A nanobody against a Taeniidae dynein light chain

The surface covered by the nanobody was a largely helical face of a dynein light chain from the tapeworm family Taeniidae, where acidic and polar side chains lay beside exposed hydrophobic ones. Nothing was measured in the laboratory: all structures and outcomes were computed predictions.

Target sequence: MAFGDVRRHSTGYSGTRWPPTRVIIRITDMTEEMQKMAVNTASDALESCHKLGDIAAFIKKSFDVQLYSGWMCVVGRSFGSQVTHQIQHYIYFFIRDLAILLWKCD

Starting nanobody sequence: QVQLQESGGGLVQPGGSLRLSCIASGRTSSIFWMGWFRQVPGKERTFVSGIYNKDDFTYYVNSVKGRFTISRDRAKNTVYLQMNSLKPEDTAVYYCAALSRRNLSTYWGQGTQVTVSS

Computed backbone of the complex, before any changes:
Amino acid sequence: MAFGDVRRHSTGYSGTRWPPTRVIIRITDMTEEMQKMAVNTASDALESCHKLGDIAAFIKKSFDVQLYSGWMCVVGRSFGSQVTHQIQHYIYFFIRDLAILLWKCD
Amino acid sequence: QVQLQESGGGLVQPGGSLRLSCIASGRTSSIFWMGWFRQVPGKERTFVSGIYNKDDFTYYVNSVKGRFTISRDRAKNTVYLQMNSLKPEDTAVYYCAALSRRNLSTYWGQGTQVTVSS
């Protein structure tokens, strides 16, 4: 549950608020746990990459390993989108000034 | 390059417990995620649990929630899977995996057999 600028806390409570500071979840049908995976992976991508395409590739490839193949990711500052996705496999969120769309179409 | 070595598998009765270990060696500083998968012969490898190195966030497949706990020892570059209340359907080869920031590489262990049998 903890992410980014916060730490893990005792049983039944994380001092980490959800969503973390500078994260805005816009639209999703993912479980809260899967949303946390997306945000954690995106945070790691931002620490490892600076080009938008590399960030998108990092997130997609990480999800393909963790949650089976078929994931797609778009990263940008401003874009429109319309995609088909499996139920509970769609998230659109911001981390800082980046918009991230992550979904599985199979 | 990263090498992963699992241990701790074995034969156990239903309701029993096992603790799996996965030791990472080599270029481990770039590992950002480690996890466990399992595979039954003739079926695809499936996710069990994972942990993010940055904040120790953990995630589990629903079938093991409340029974399995993933944890880590950073000093030993080791991830554990504590498996309690084991059921026959938990019988599988368990694989450790790691994701590395370096070229986003995936590393796999050799697997350790867990057999839950009455």

Residues were numbered sequentially along each chain, without an antibody numbering scheme. In the starting model, CDR2 lay along the target helix spanning E33 to E47, CDR1 met target D44, F58 and Q66, and CDR3 reached from target D44 across to V65 and Q66. Every mutation was made in the binder, and each mutant was built from and compared with the best design so far, called the template.

1. Y59Q in CDR2 was combined with L99P in CDR3. Y59 had rested against target E33 and M37, and L99 against target S62, V65 and Q66. With these mutations, the binder ranked far below the template in predicted binding. No reliable bound arrangement emerged, and both were discarded. Proline may have distorted CDR3 while glutamine removed an aromatic surface, but their effects could not be separated.

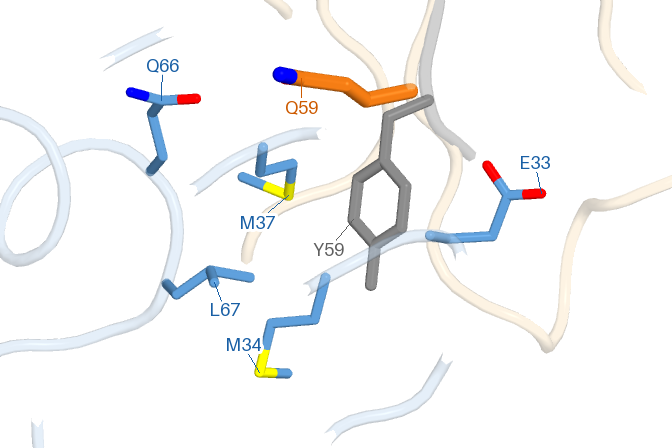
Y59Q is shown near target E33, M37 and Q66, with the old side chain gray, the new one orange and target residues blue. Each close-up shows one of several predicted models, with close polar atoms joined by dashes; the discussion ignores those that don't recur across predictions.

2. D55N changed a CDR2 aspartate that had only grazed target N40. Against the target, this mutant was predicted to perform better than the template. N55 formed hydrogen bonds with target N40 and the backbone of target Y13, although binder R101 lost its contact with target F58. An amide can donate hydrogen bonds that a carboxylate cannot, and removing a negative charge probably also suited this acidic face. D55N was carried forward.

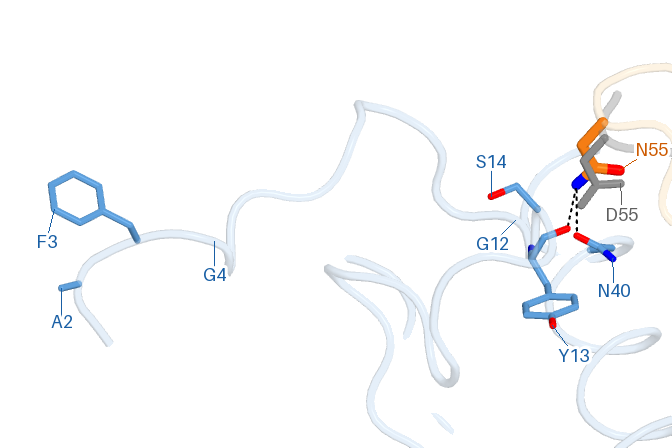
D55N is shown with target G12, Y13, S14 and N40.

3. Y59L was paired with L99I. In the current template, Y59 contacted target E33 and M37 and hydrogen-bonded to Q66, while L99 touched target S62, V65 and Q66. In the models, the pair appeared to compromise binding. L59 kept the E33 and M37 contacts without the hydrogen bond, I99 reached only V65, and binder Y52 lost its bond to the target M37 backbone. A poorer fit at either position could have been responsible, and neither mutation was kept.

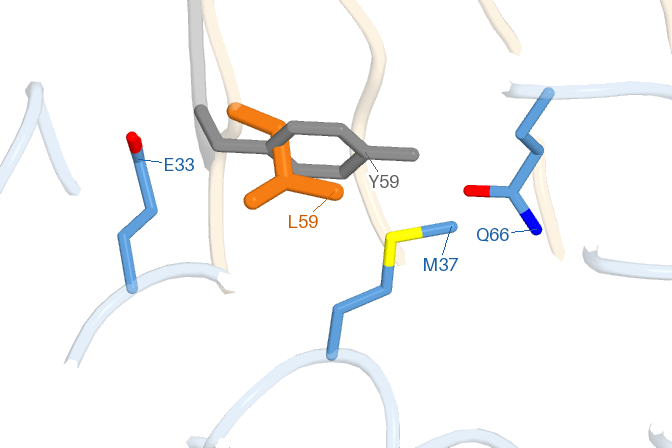
Y59L is shown with target E33, M37 and Q66.

4. K54R replaced a CDR2 lysine that had hydrogen-bonded to target S43 and formed a salt bridge with E47. For this mutant, binding was expected to be stronger than the template's. R54 lay against target N40 and S43 and formed salt bridges with D44 and E47, while binder N55 gained hydrogen bonds to target Y13 and S14. The broad guanidinium group probably spanned the neighbouring acids better than lysine's amine. The mutant became the template.

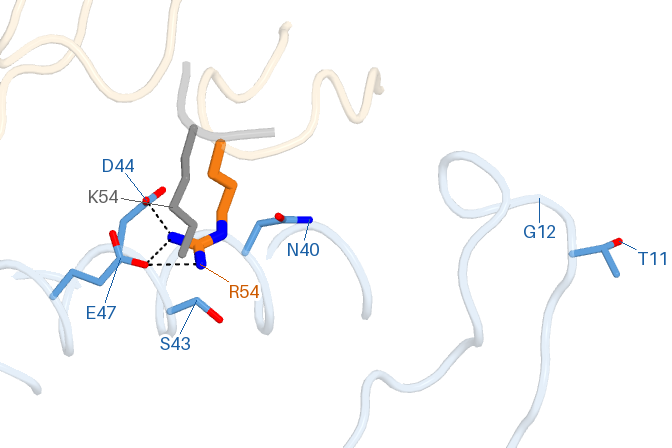
K54R is shown with target N40, S43, D44 and E47.

5. Y52W and Y59F were made together in CDR2. Y52 had nestled against target M37, N40 and T41, hydrogen-bonding to T41, Q66 and the M37 backbone; Y59 had touched target E33 and M37. Here the mutations lowered predicted binding. W52 contacted M37, N40 and Q66 without hydrogen bonds, whereas F59 kept the old contacts and added M34. Binder N55 also lost its recently gained bonds. Loss of the Y52 hydroxyl was a plausible cause, though this pair did not isolate it. The template was retained.

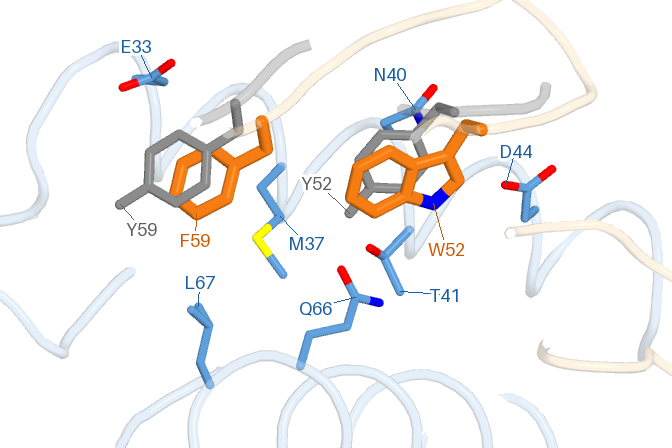
Y52W and Y59F are shown with target E33, M37, N40, T41 and Q66.

6. R101Y replaced a CDR3 arginine that had formed salt bridges with target D44 and E47 and a hydrogen bond with S48. With R101Y, the binder ranked below the template in modelled binding. Y101 hydrogen-bonded to D44 and leaned on target D44, S48 and F58. The added ring contacts apparently did not repay the lost charge pairing, and arginine stayed.

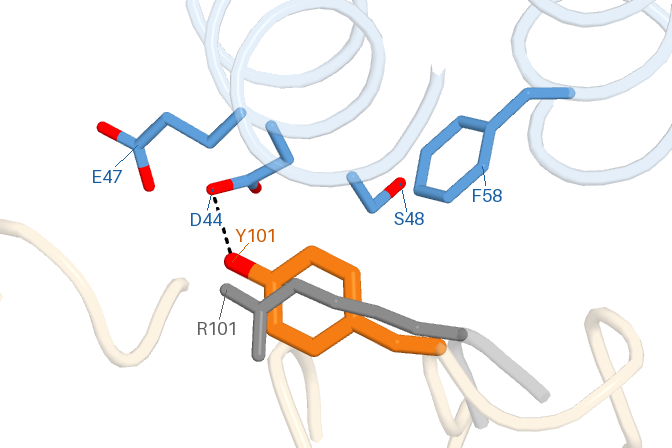
R101Y is shown with target D44, E47, S48 and F58.

7. R102P and L104A were combined in CDR3. R102 had made no consistent target contact, and L104 had lain against target F58 and K61. This mutant was computed to perform better against the target than the template. P102 lightly brushed target S48, C49 and F58, and A104 retained only F58. These contacts did not explain the gain. Proline may have steadied the loop, or alanine eased crowding, but neither was tested alone. Both entered the template.

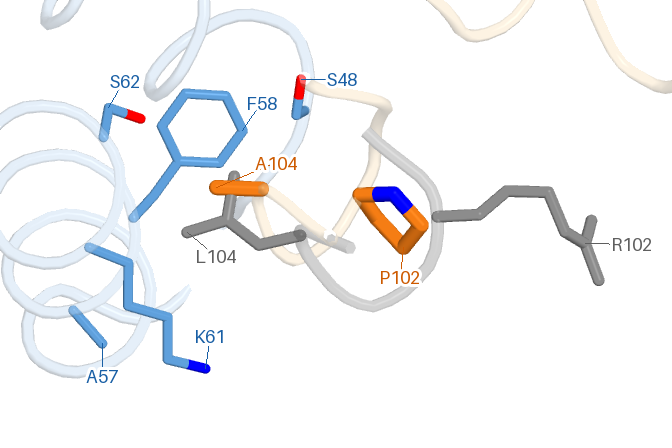
R102P and L104A are shown with target S48, F58 and K61.

8. Y59F alone removed the hydroxyl from the ring resting on target E33 and M37. In the predictions, it appeared neutral for binding. F59 preserved those contacts, and binder framework residue F47 gained one with target Q66. The hydroxyl therefore seemed dispensable, which pointed to Y52W as the likelier liability in mutant 5. The template kept Y59.

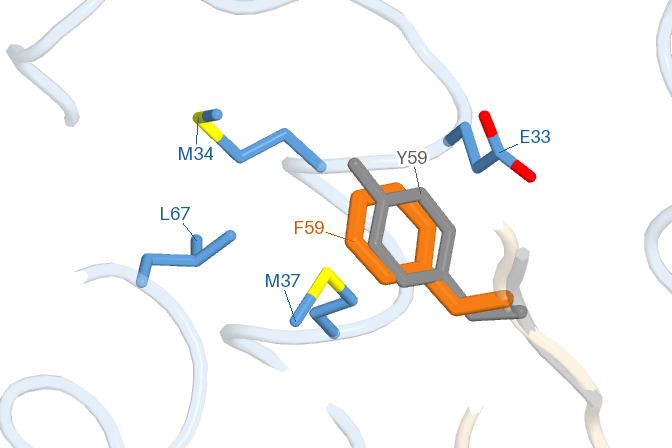
Y59F is shown with target E33, M34, M37 and L67.

9. F32Y added a hydroxyl to a CDR1 ring that sat against target D44 and F58. Binding was expected to be on par with the template's. Y32 held the same contacts and added a hydrogen bond to target S62. That bond may only have offset the cost of stripping water from the hydroxyl, and the mutation was not adopted.

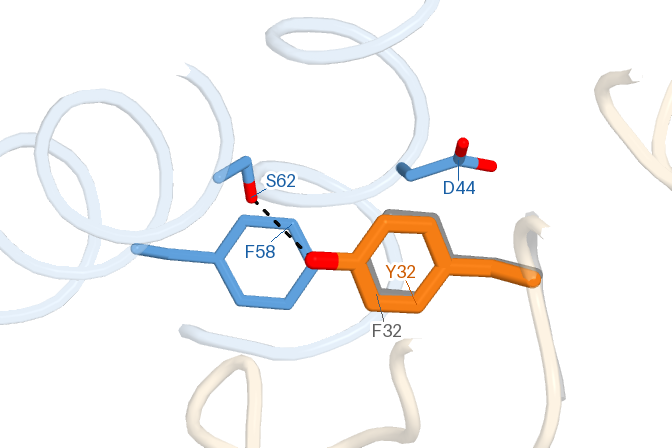
F32Y is shown with target D44, F58 and S62.

10. F57I replaced a CDR2 ring that had contacted target Y13, K36 and M37. Here the mutation sharply lowered predicted binding. I57 touched only target G12, while binder Y52 no longer nestled against target T41, nor R54 against target N40. The flat ring probably filled the space between the target's loop and helix in a way that a branched side chain could not. F57 was retained.

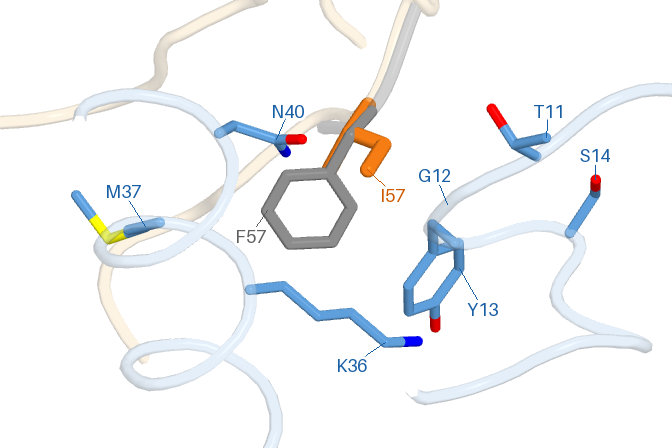
F57I is shown with target G12, Y13, K36 and M37.

11. F57I was next combined with T58I. F57 had touched target Y13, K36 and M37, whereas its neighbour T58 had no persistent target contact. With this pair, the binder ranked far below the template in computed binding. I57 reached only K36, I58 remained uninvolved, and binder R54 again lost target N40. Since F57I alone had caused a large drop, the missing ring was probably explanation enough. Neither mutation was kept.

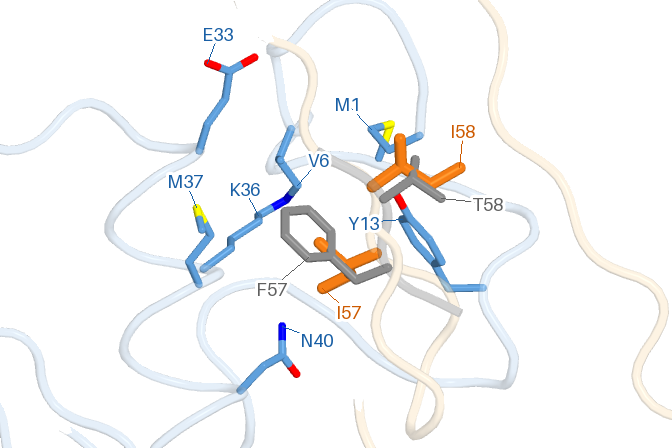
F57I and T58I are shown with target Y13, K36, M37 and N40.

12. F32R put a positive charge in place of the CDR1 ring lying on target D44 and F58. This mutant was predicted to perform far worse than the template. It could not be placed reliably on the target, so no new contacts were assigned. Despite the nearby acids, the site seemed to need an aromatic surface, and a charge close to binder R54 and R101 may have been repelled. The template was unchanged.

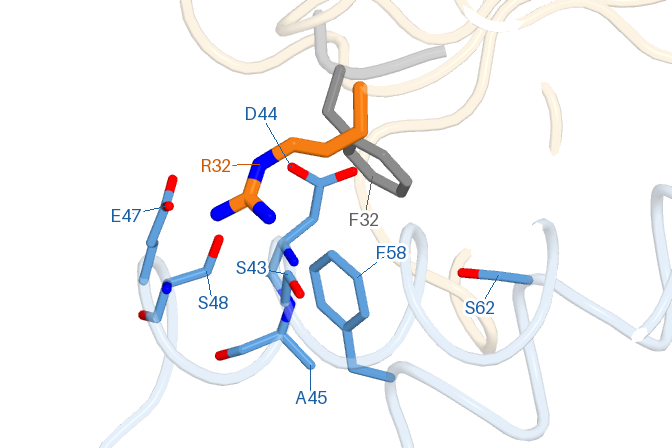
F32R, laid onto the template's pose, is shown with target D44, E47, F58 and S62.

13. F57V placed a small branched residue at the CDR2 position that contacted target Y13, K36 and M37. In the models, it appeared to weaken binding. V57 made only glancing contact with target N40, again suggesting that the ring's reach and shape mattered. The contacts did not explain why valine cost less than isoleucine. The mutation was dropped.

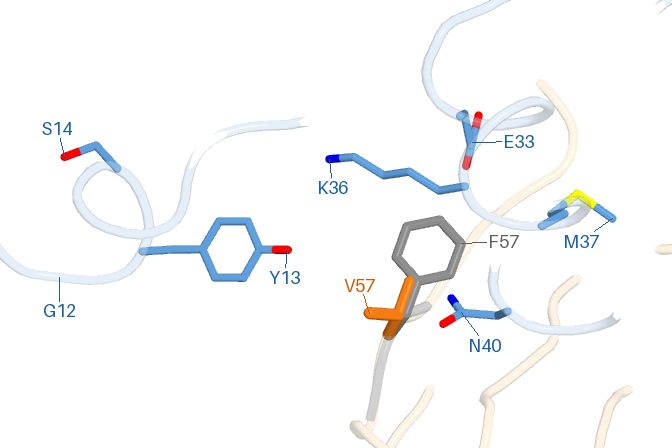
F57V is shown with target Y13, K36, M37 and N40.

14. F32Y was combined with R54H. F32 had rested on target D44 and F58, while R54 had touched target N40 and S43 and paired with D44 and E47. Binding was expected to be weaker than the template's. Y32 again bonded to target S62 and binder A104 gained contact with target K61, but H54 scarcely reached D44. As F32Y alone had been neutral, the shorter, mostly uncharged histidine was the likely cause. Neither was carried forward.

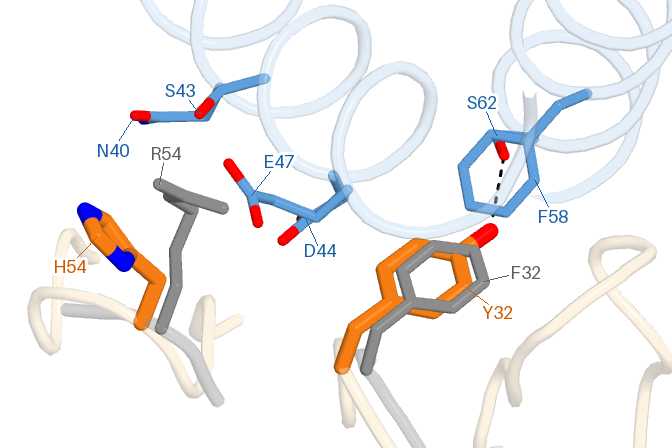
F32Y and R54H are shown with target D44, E47, F58 and S62.

15. R54N substituted a neutral amide for the arginine that lay along target N40 and S43 and bridged D44 and E47. Here the mutation reduced modelled binding. N54 made a hydrogen bond to D44 but no salt bridge. Together with the lysine and histidine results, this suggested that both charge and reach counted at this position. R54 remained.

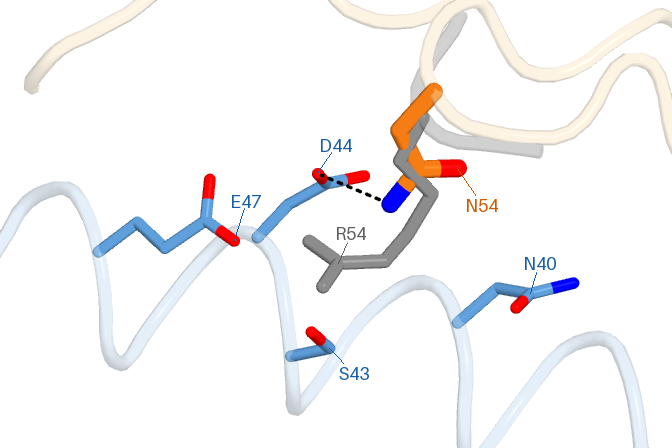
R54N is shown with target N40, S43, D44 and E47.

16. F32Q and Y59L were made together. F32 had contacted target D44 and F58, and Y59 target E33 and M37. With these mutations, the binder ranked far below the template in predicted binding. The modelled complex was too uncertain to read contacts from. Loss of the ring at position 32 would fit the F32R result, but Y59L was never tested alone and may have contributed. Both were discarded.

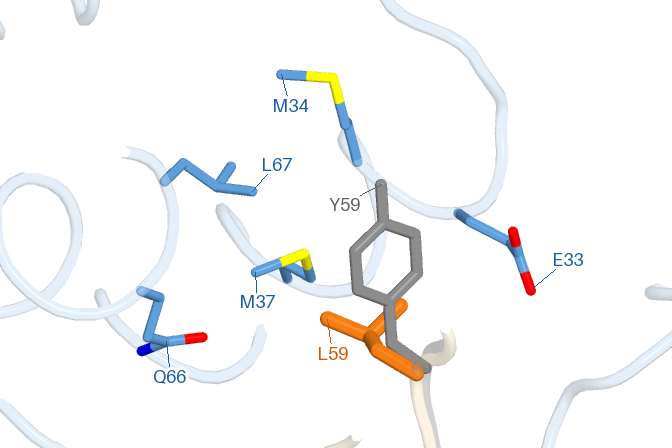
Y59L, laid onto the template's pose, is shown with target E33, M37 and Q66.

The best design overall was mutant 7, which carried K54R, D55N, R102P and L104A. It ranked far above the starting nanobody in predicted binding, and its interface was modelled with confidence.

Final sequence: QVQLQESGGGLVQPGGSLRLSCIASGRTSSIFWMGWFRQVPGKERTFVSGIYNRNDFTYYVNSVKGRFTISRDRAKNTVYLQMNSLKPEDTAVYYCAALSRPNASTYWGQGTQVTVSS

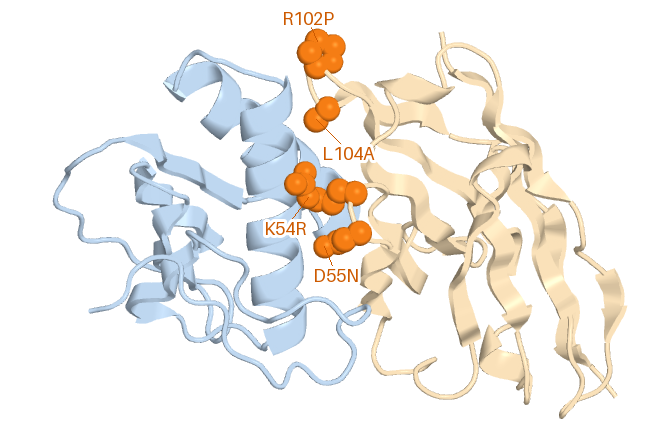
The final complex is shown with the target pale blue, the binder pale orange and the side chains that differ from the start as orange spheres.

Overall, the predictions favored arginine at binder positions 54 and 101, facing target D44 and E47, and a neutral amide at 55, beside target N40. They favored aromatic rings around these polar contacts: phenylalanine at 57 against target Y13, K36 and M37, and either phenylalanine or tyrosine at 32, against target D44 and F58, and at 59, against target E33 and M37. On evidence from paired mutations only, they also favored a hydrogen-bonding tyrosine at 52, leucine at 99, and proline at 102 together with alanine at 104. The changes they disfavored were branched aliphatic residues at 57, arginine at 32 despite the adjacent acids, and uncharged replacements for the arginines at 54 and 101, even where a hydrogen bond took the place of a salt bridge.